The starting design is a nanobody directed at zebrafish WD repeat domain-containing protein 83 (wdr83), and the prediction cannot place it reliably anywhere on that target. All structures and outcomes described here are computed, and none has been checked by experiment.

Target sequence: MAFPQPRPQAPQLPQHLWRTVDCQQGAVRAVRFNADGNYLLTCGSDKSLKLWSVSRGTLLKTYSGHGYEVLDADGSYDNSQLCSCSSDKTVILWDVASGQVTRKLRGHAGKVNCVQFNEEATVMLSGSIDGTVRCWDTRSRRMEPIQILDESQDGISSLKVSEHELLTGSVDGRVRRYDLRMGQLQVDYIGSPITCVCFSRDGQCTLSSSLDSTVRLLDKSTGEMLGEYSGHVNKGYKLDCCLTDKDTHVLSCSEDGHVYYWDLVEGSLTLKLPVGKAVVQSLSFHPTEPRLLTSMEGRVQVWGAEPEDAAENES

Starting nanobody: QVQLVETGGGLVQPGGSLRLSCTASGFTFSTYWMNWVRQAPGKGLEWLSGISYSGGSTSYADSVKGRFTISRDNAKNTLYLQMNSLQPDDTAVYFCARDEIYGDSHLGYFDYWGQGTQVTVSS

Predicted structure:
């Protein structure tokens, strides 16, 4: 009995459809897990933000207040607050329970493409096509940003916050990493407009997707390219990419209606998940379990690692 | 108050050329992808071309590829369409349109449109 098992097979990748949610929000521009993965947010072209239970697939609340499409959203670690950003050039801070707007923050000169809380939810960070990242104090009554980062030569398409670091992707083809504590900036040149950035779960790598239909993994400290993943289609849309819950695979949305999975280390295509016949615009991977959200047009789908009916085929 | 104003349309002989202009105001022109779209008499809207904020990325519908060239001058807040080798089936009202979604020039929803300029290729 002491045979070393083959490495526990990586949990099966989320490839089995568990749920389809028709959000009734027009096109869903972004789908996001909350911090604990029990809830999901949907950002609608109909100007609404919606909060849903992942396990039940039920609508919990609708947040109305943006004047144009909602482009991104995030939930605070304690589930008490949401932030969202929109083509109306604003960032909104919401009280989850009441649904009321706590703050409507202006100042960006163009569409706000991305928004995220820092880990403690004391700051919101927003990135806009105007080329700036703005930092907003969530507890202050002031309506002005506490910091504006304007190093980018073109629009900001994506941002992510991890501890004291801010990672940004820009249409100028550069990925920027700011150390907000030390005021340092590192720049990695990709050469194509960036559509999405993220950190690896262990914090040692950065991942970027770009309009050359390529996802790239870089060593955070050295800037060395560790992997390059292609075969999908990303030529004209702001598509999401991510890493799995255990940093075993790289995922990307695609304009061909699939989500692509590559082995992180080997770079080989592992799975081409058929989501549908339209652009898969957004995805979000569960923080700790092999569970994936996808959005395609007005539908969100929840994918799991095992089929729901695998044990029940007997009659 | 976003405004887009097209000029440069008119009557031209088959095989001729025209250059359309679209002057933008009321927004930061240099931060948006821009597009040209046309509508022939009795037909639906046809997307023709899109251009990134800097002009570094362009795309074209197959029907105009090689004949039409999109460009922009961000210092003048102006979008251009150079149209060569015009044929009678290019007769249409031509619109410039601001892209609602980053990078989605040929599949997206455009949030602001100009009034259009008429192009007529020889009776």
């Amino acid at each position: 009995m002491a045979f070393p098992q083959p490495r526990p097979q990586a949990p099966q990748l989320p490839q089995h459809l568990w749920r389809t949610v028709d959000c009734q929000q027009g096109a869903v521009r972004a789908v996001r897990f909350n911090a604990d993965g029990n809830y999901l947010l949907t950002c609608g072209s109909d100007k609404s933000l919606k909060l849903w239970s992942v396990s039940r697939g039920t609508l919990l609340k609708t947040y109305s207040g943006h004047g144009y499409e909602v482009l991104d959203a995030d939930g605070s670690y304690d589930n008490s607050q949401l932030c969202s950003c929109s083509s109306d050039k604003t960032v909104i801070l919401w009280d989850v329970a009441s649904g009321q707007v706590t703050r409507k923050l202006r100042g960006h000169a163009g569409k706000v493409n991305c928004v995220q809380f820092n880990e403690e939810a004391t700051v919101m960070l927003s990135g806009s096509i105007d080329g700036t990242v703005r930092c907003w104090d969530t507890r202050s009554r002031r309506m002005e940003p506490i910091q504006i980062l304007d190093e980018s030569q073109d629009g900001i398409s994506s941002l992510k916050v991890s501890e004291h670091e801010l990672l940004t992707g820009s249409v100028d083809g550069r990925v920027r990493r700011y150390d907000l504590r030390m005021g340092q900036l590192q720049v990695d040149y990709i050469g194509s407009p960036i559509t999405c950035v993220c950190f690896s779960r262990d914090g040692q790598c950065t991942l970027s997707s770009s309009l050359d239909s390529t996802v790239r993994l870089l060593d955070k400290s050295t800037g060395e390219m560790l992997g390059e993943y292609s075969g999908h289609v990303n030529k004209g849309y702001k598509l999401d990419c991510c890493l799995t819950d255990k940093d075993t695979h790289v995922l990307s949305c695609s304009e061909d209606g699939h989500v692509y999975y590559w082995d992180l280390v080997e770079g080989s295509l592992t799975l081409k998940l058929p989501v549908g016949k339209a652009v898969v615009q957004s995805l979000s991977f569960h923080p700790t379990e092999p569970r994936l959200l996808t959005s395609m047009e007005g539908r969100v789908q929840v994918w799991g690692a095992e089929p729901e009916d695998a044990a029940e085929n007997e009659s | 108050q976003v405004q887009l104003v097209e000029t440069g349309g008119g009557l031209v002989q088959p095989g001729g050329s025209l250059r359309l202009s679209c002057t933008a105001s009321g927004f930061t022109f240099s931060t948006y992808w821009m597009n040209w779209v046309r509508q022939a008499p009795g037909k639906g809207l046809e997307w023709l071309s899109g251009i990134s904020y800097s002009g570094g990325s362009t795309s074209y519908a197959d029907s105009v590829k090689g004949r039409f060239t999109i460009s922009r001058d961000n210092a003048k807040n102006t979008l251009y369409l150079q149209m060569n080798s015009l044929q009678p089936d290019d007769t249409a009202v031509y619109f410039c349109a601001r892209d609602e979604i980053y990078g989605d020039s040929h599949l997206g929803y455009f949030d602001y449109w100009g009034q259009g300029t008429q192009v007529t290729v020889s009776s």

Residues are numbered sequentially along each chain, without an antibody numbering scheme, and belong to the binder unless marked as the target's. Each variant is made from, and compared with, the parent sequence, meaning the best design so far.

Tyr112→Leu, in CDR3, is predicted to be neutral. The nanobody lacks a dependable pose with either side chain, so there are no contacts to compare, and Tyr112 stays.

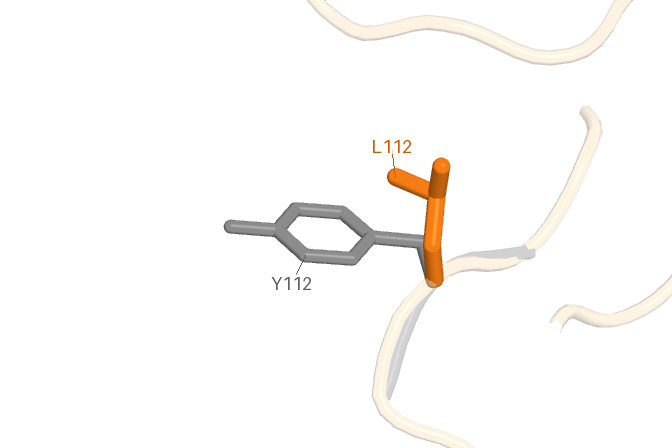
Tyr112→Leu, with the old side chain gray and the new one orange; target residues, blue in close-ups, are too distant to appear here. Each close-up shows one of several predicted models, with close polar atoms joined by dashes; the description keeps to bonds found in a majority of the models.

Asp99→Ser/His106→Tyr, both in CDR3, comes out ahead in the prediction and becomes the parent sequence. The nanobody now adopts a defined pose, yet neither new residue keeps a contact with the target. An indirect effect on the loop's shape or charge is plausible, but the contacts do not explain the gain.

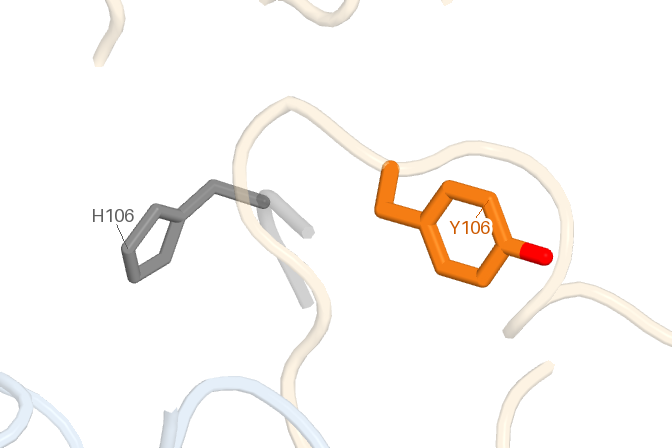
His106→Tyr, with no target residue near enough to be drawn.

Ser52→Asn/Gly103→Tyr/Tyr109→Asn is about level by the score and is not kept. The pose changes. In CDR2, residue 52 trades a hydrogen bond to target Asp154 for one to the backbone of target Lys235. In CDR3, where Gly103 only grazed target Lys235, Tyr103 lies against target Tyr237 and bonds backbone to backbone with target Gly236. Residue 109 leaves target Gly236, Tyr237 and Glu255 to hydrogen-bond with target Ser87. Gains and losses appear to cancel.

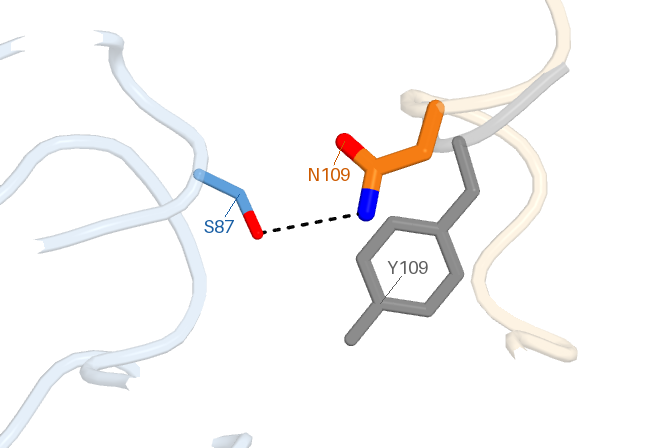
Tyr109→Asn, shown with target Ser87.

Ser52→Tyr/Tyr53→Gly/Ile101→Trp is predicted to be harmful and is dropped. No reliable pose remains. In the parent sequence, Ser52 hydrogen-bonds to target Asp154, Tyr53 covers target Ile129, Asp154 and Val171, and Ile101 rests on target Leu211 and Gly236 to Lys238. Either stripping away the ring or adding bulk at the other sites could spoil this fit.

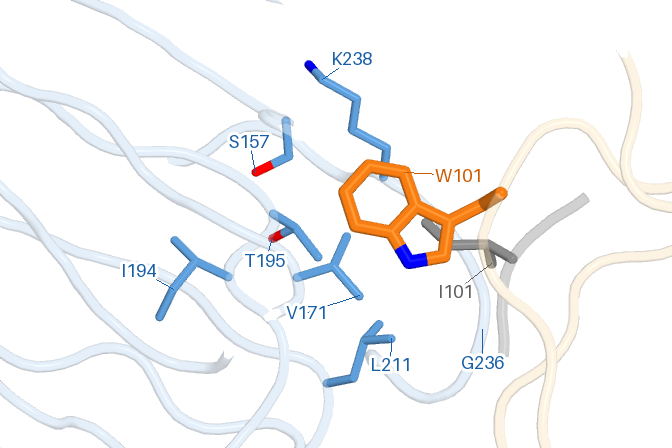
Ile101→Trp among target residues including Val171, Leu211 and Lys238.

Thr31→Glu/Ile101→Phe/Tyr106→His is superior by the score and is carried forward. In CDR1, Glu31 touches target Ile129 as threonine did. Phe101 keeps isoleucine's contacts with target Tyr237 and Lys238 but not those with target Leu211 and Gly236, and the restored His106 just brushes target Lys235. These modest shifts do not reveal which replacement helps.

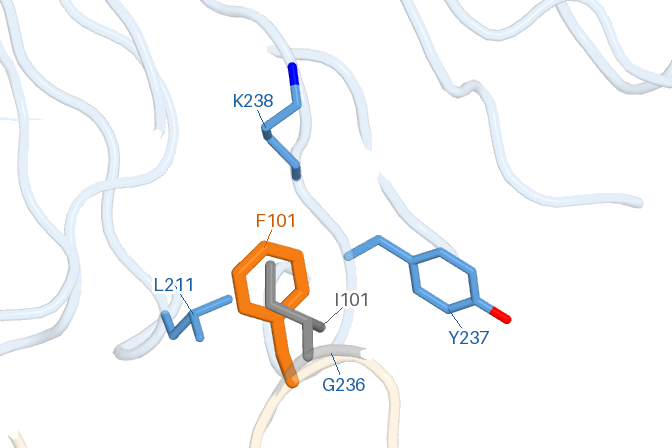
Ile101→Phe beside target Leu211, Gly236, Tyr237 and Lys238.

Glu31→Thr/Phe101→Leu/His106→Pro comes out behind, so the parent sequence stands. Residue 31 stays on target Ile129, Leu101 meets target Gly236 and Tyr237 and bonds to the backbone of target Lys238, and Pro106 loses histidine's faint contact. Nothing here clearly accounts for the decline, although proline may constrain CDR3 unfavorably.

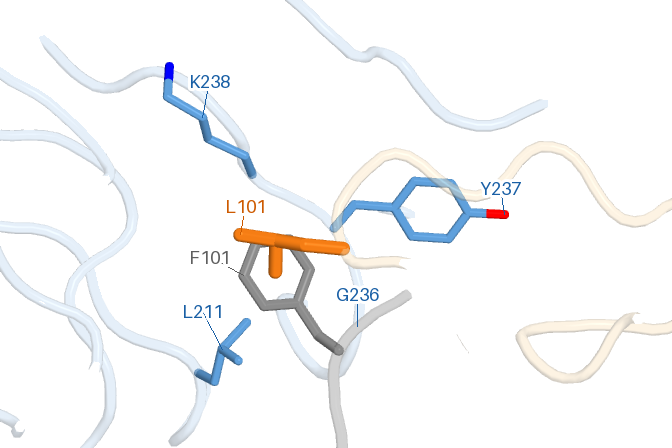
Phe101→Leu beside target Leu211, Gly236, Tyr237 and Lys238.

Tyr53→His/Tyr109→Asn is predicted to be strongly deleterious and is discarded. Tyr53 had rested on target Ile129 and Tyr109 on target Tyr237; with smaller, more polar side chains, the nanobody has no settled position. Lost aromatic packing is a likely cause, though Asn109 was tolerated earlier in another combination and pose.

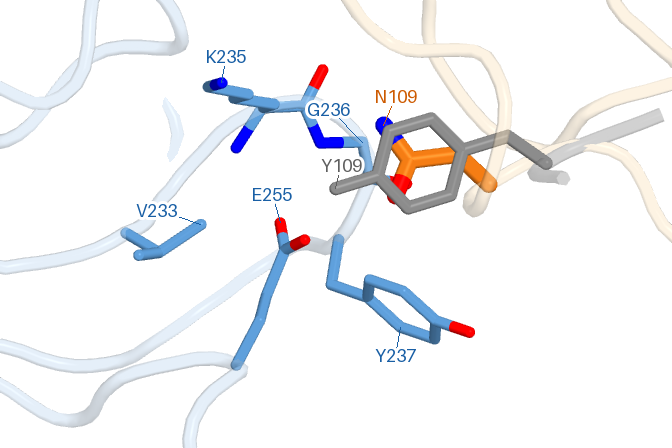
Tyr109→Asn near target Lys235, Gly236, Tyr237 and Glu255.

Phe101→Ile/Tyr102→Phe is predicted to be beneficial and gives the next parent sequence. Residue 101 withdraws from target Tyr237 and Lys238 to target Gly236. Whereas Tyr102 lay only on target Leu211, Phe102 nestles among target Ser157, Val171, Thr195, Leu211, Tyr237 and Lys238, with a main-chain hydrogen bond to target Gly236. A ring without a hydroxyl is easier to bury, and a smaller neighbor may give it room. This apparently outweighs Ser54's lost hydrogen bonds to target Gln153 and Asp154.

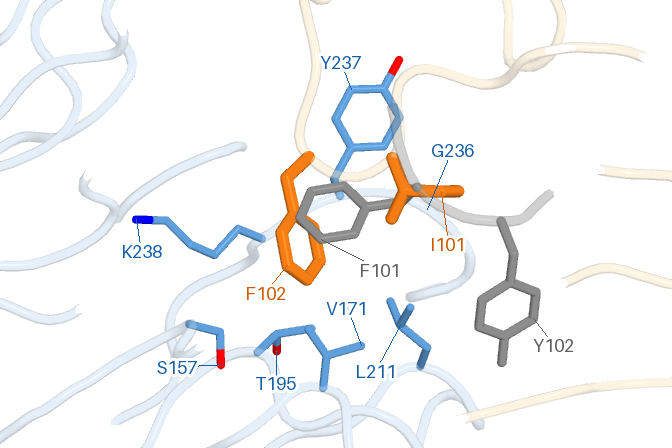
Phe101→Ile/Tyr102→Phe with target residues including Ser157, Val171, Leu211 and Lys238.

Glu100→Tyr, in CDR3, is probably inferior by the score and is not adopted. Glu100 forms a salt bridge with target Lys111, despite lying near the similarly charged target Glu69. Tyrosine removes both interactions and finds no lasting partner, which suggests that the attraction is worth more than the repulsion costs. Contacts also shift in CDR1 and CDR2.

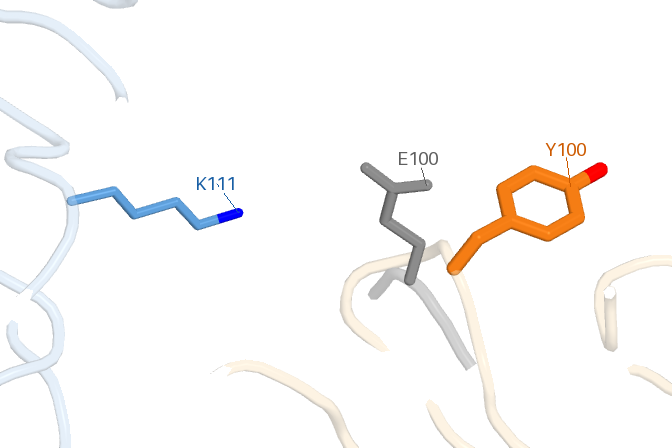
Glu100→Tyr, shown with target Lys111.

Glu31→Thr/Ser54→Gly/Gly56→Thr is predicted to be harmless but no advance, leaving the parent sequence as it is. Residue 31 gives up the salt bridge it now has with target Lys89 and sits against target Gly110, Ile129 and Asp130. Residues 54 and 56 keep their backbone bonds to target Asp154, while Thr56 adds a side-chain bond to it and reaches target Gln153 and Asp172. These additions may offset the losses, which include Phe102's bond to target Gly236.

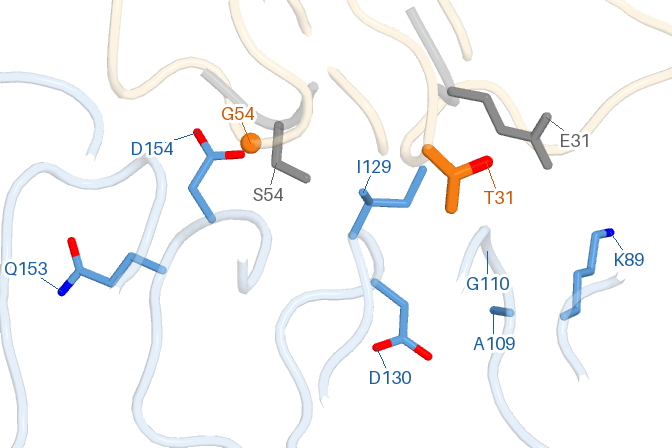
Glu31→Thr/Ser54→Gly near target Lys89, Ile129, Asp130 and Asp154.

Gly56→Thr alone comes out about even, and glycine is retained. Threonine again hydrogen-bonds to target Asp154 and touches target Gln153 and Asp172, and Ile101 gains packing. However, Gly55 loses its bond to target Asp154, and Phe102 parts from target Ser157 and Thr195. Extra contacts at one site need not improve the whole interface.

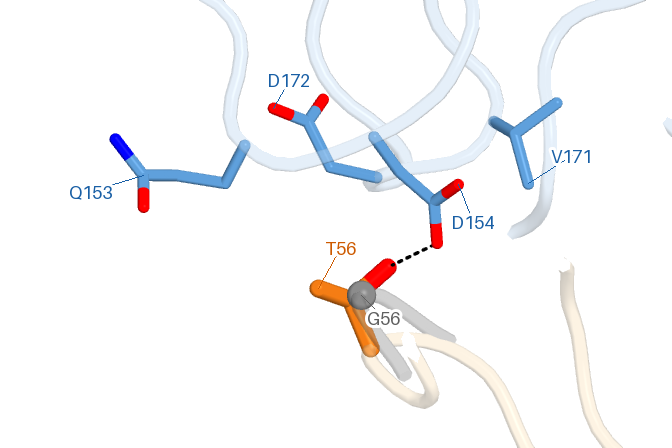
Gly56→Thr beside target Gln153, Asp154, Val171 and Asp172.

Ser57→Tyr, in CDR2, is predicted to be helpful and joins the parent sequence. Serine touched target Pro193 and hydrogen-bonded to the backbone of target Val171. Tyrosine forgoes that bond and lies against both residues. Valine and proline present a nonpolar surface, which a broad ring probably covers better than a small polar group.

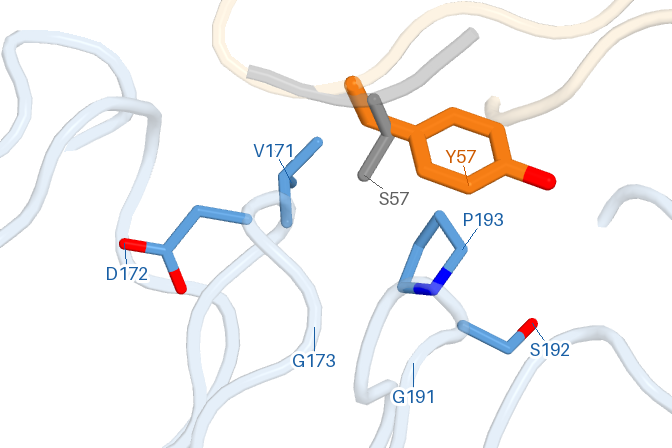
Ser57→Tyr with target residues including Val171, Ser192 and Pro193.

Gly56→Thr/Gly103→Trp/Ser105→Leu falls far behind in the prediction and is set aside. Thr56 makes its familiar contacts, but Trp103 only skims target Lys235 and Gly236, and Leu105, like serine before it, has no stable partner. Gly55 loses its bond to target Asp154, Trp33 leaves target Pro193, and Tyr57 leaves target Val171. The combination seems to disturb existing contacts while adding nonpolar bulk that goes unused.

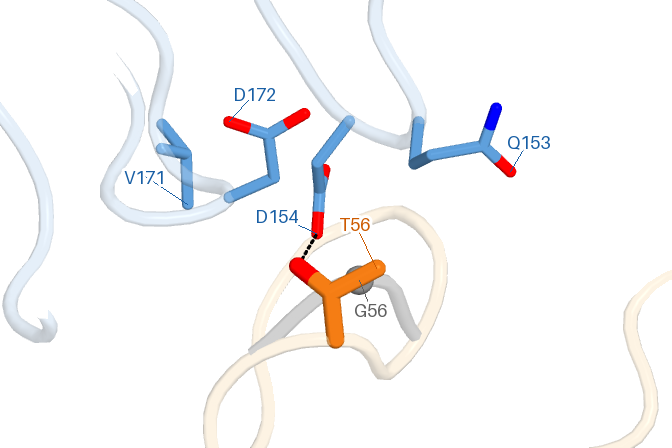
Gly56→Thr, shown with target Gln153, Asp154, Val171 and Asp172.

Glu31→Thr/Ser54→Gly is inferior by the score and is not kept. Thr31 still meets target Ile129 but cannot form the salt bridge to target Lys89. Gly54 keeps the backbone bond to target Asp154 but lacks the other bonds that serine makes here to target Gln153 and Asp154. Packing by Trp33 and Tyr57 also thins. The same pair was neutral alongside Thr56 and Ser57, so the cost of these losses seems to depend on context.

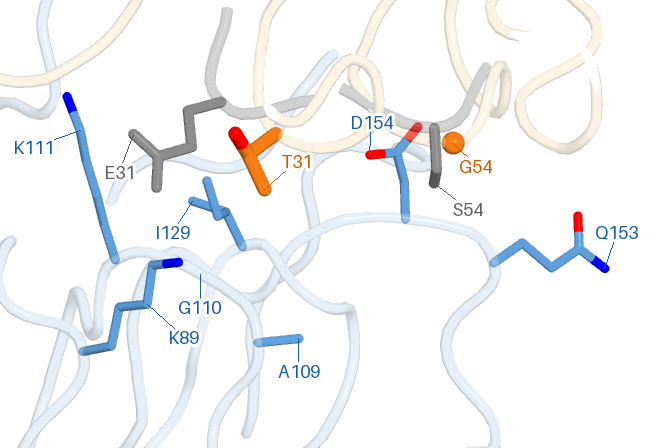
Glu31→Thr/Ser54→Gly near target Lys89, Ile129, Gln153 and Asp154.

Tyr57→Ser/Phe102→Trp comes out slightly behind, and the parent sequence holds. Trp102 occupies much the same site as phenylalanine and keeps the backbone bond to target Gly236, while Ser57 goes back to hydrogen-bonding with target Val171 instead of covering it. Undoing the helpful tyrosine could explain the dip, so tryptophan itself may be tolerated.

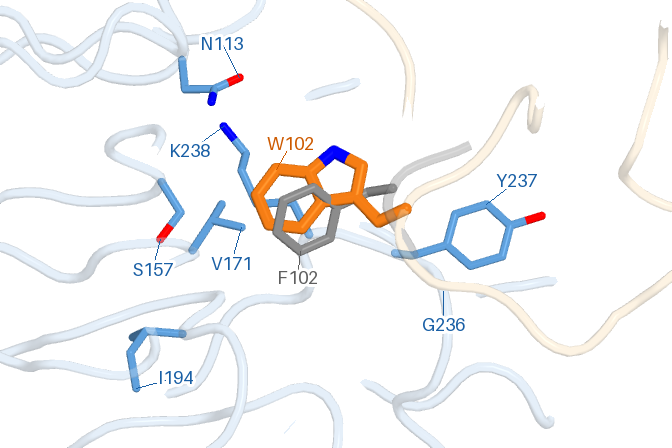
Phe102→Trp among target residues including Ser157, Val171, Gly236 and Lys238.

Gly103→Trp alone is predicted to be beneficial and is carried forward. Glycine made only glancing contact with target Leu211 and Gly236. Tryptophan spreads across target Arg29, Leu71, Lys238 and Gln281, hydrogen-bonds to target Asn113, and bonds through its backbone to target Arg29. An indole suits such a mixed site, offering a flat face to long side chains and an NH to a polar partner. Phe102 sheds some packing but gains a backbone bond to target Lys238. The earlier setback with Trp103 therefore seems to stem from its combination with Thr56, Leu105 or both.

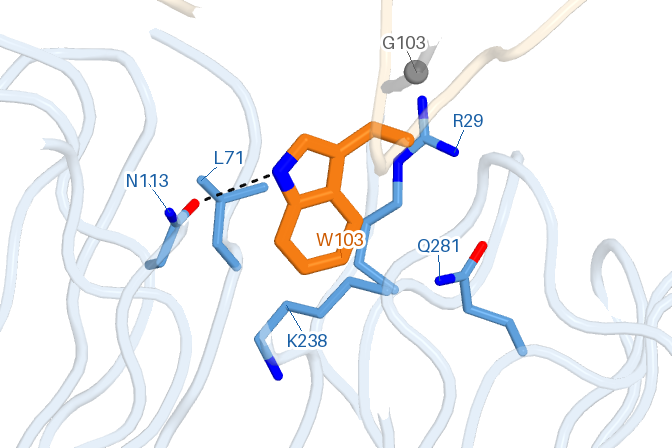
Gly103→Trp with target Arg29, Leu71, Asn113, Lys238 and Gln281.

Glu31→Thr/Tyr53→Ser is predicted to be very harmful and is rejected. The nanobody can no longer be placed with confidence. Both original residues leaned on target Ile129, and Tyr53 also spanned target Asp154 and Val171, a surface that serine is probably too small to cover.

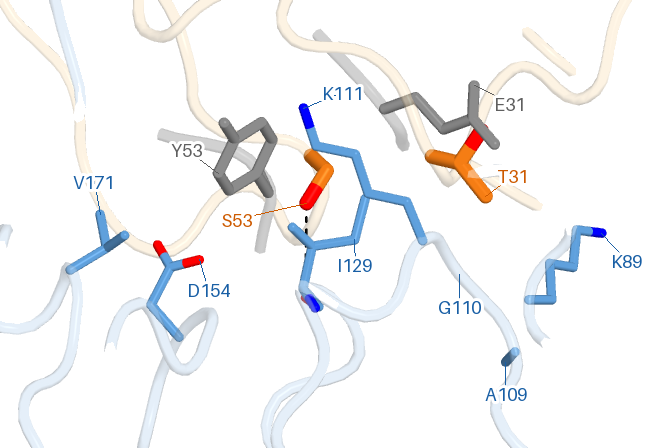
Glu31→Thr/Tyr53→Ser near target Lys89, Ile129, Asp154 and Val171.

Ile101→Gln/Trp103→Gln is far inferior by the score and is dropped. Gln101 engages more than isoleucine did, touching target Gly236 and hydrogen-bonding to target Tyr237. Gln103, however, holds none of tryptophan's contacts, and Phe102 slides off target Ser157 and Val171. Vacating the tryptophan site is the likeliest cause.

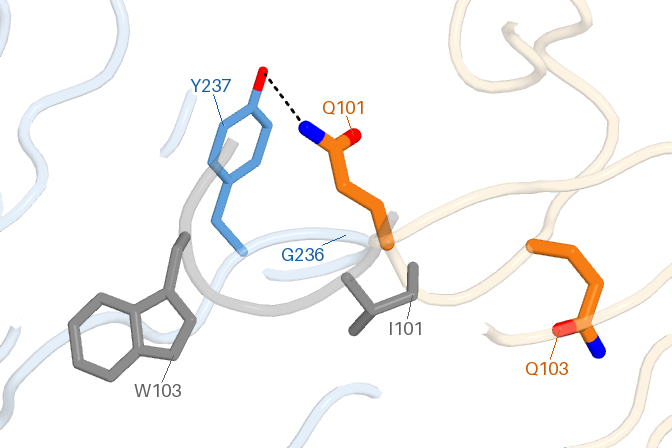
Ile101→Gln/Trp103→Gln beside target Gly236 and Tyr237.

Tyr53→Ser/Ser54→Gly is predicted to be strongly deleterious, leaving the parent sequence unchanged. Ser53 reaches target Ile129 but not target Asp154 or Val171, and Gly54 retains only the backbone bond to target Asp154. Glu31 and Trp33 lose their packing too, which suggests that this part of CDR2 helps to seat CDR1.

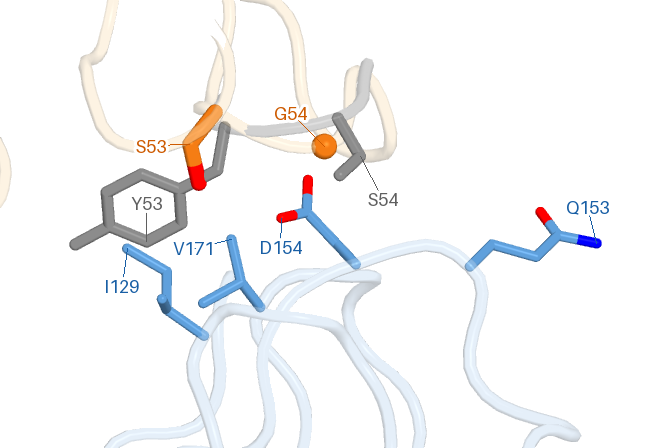
Tyr53→Ser/Ser54→Gly with target Ile129, Gln153, Asp154 and Val171.

The best design overall carries Thr31→Glu/Ser57→Tyr/Asp99→Ser/Tyr102→Phe/Gly103→Trp. It comes out far ahead of the starting nanobody, and its interface is predicted with confidence.

Final sequence: QVQLVETGGGLVQPGGSLRLSCTASGFTFSEYWMNWVRQAPGKGLEWLSGISYSGGYTSYADSVKGRFTISRDNAKNTLYLQMNSLQPDDTAVYFCARSEIFWDSHLGYFDYWGQGTQVTVSS

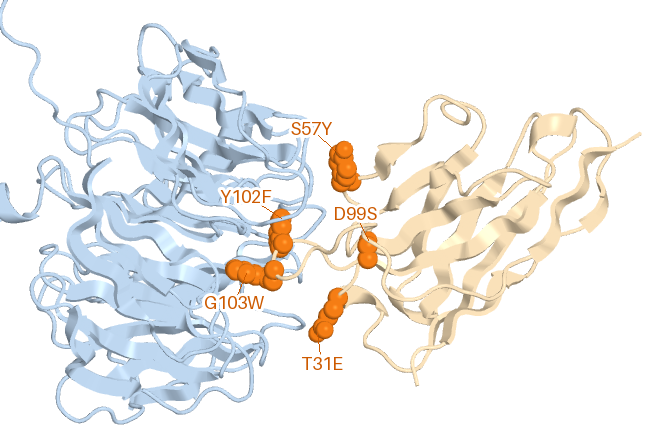
The whole final complex, with the target pale blue, the binder pale orange and the side chains that differ from the start as orange spheres.

Against this target, the predictions favor aromatic side chains around a compact, hydrogen-bonding CDR2 turn. Ser52 and the backbones of Ser54, Gly55 and Gly56 hold target Asp154, while Trp33, Tyr53 and Tyr57 together cover the nonpolar surface of target Ile129, Val171 and Pro193. In CDR3, they favor phenylalanine at 102, set against target Ser157, Val171 and Lys238 with its backbone bonded to the target's, and tryptophan at 103, reaching target Arg29, Leu71 and Asn113. Asp104 adds a salt bridge to target Arg29, and Ser105 meets target Gly236 and Tyr237.

With less certainty, they favor keeping glutamate at 31 and 100, and serine at 99, which arrived with the first defined pose without a steady contact of its own. They argue against shrinking Tyr53 or Trp103, since every variant that does so falls behind, and against adding bulk at 56 and 105 together with Trp103. A new hydrogen bond appears to be worth little here if it comes at the expense of the aromatic contacts.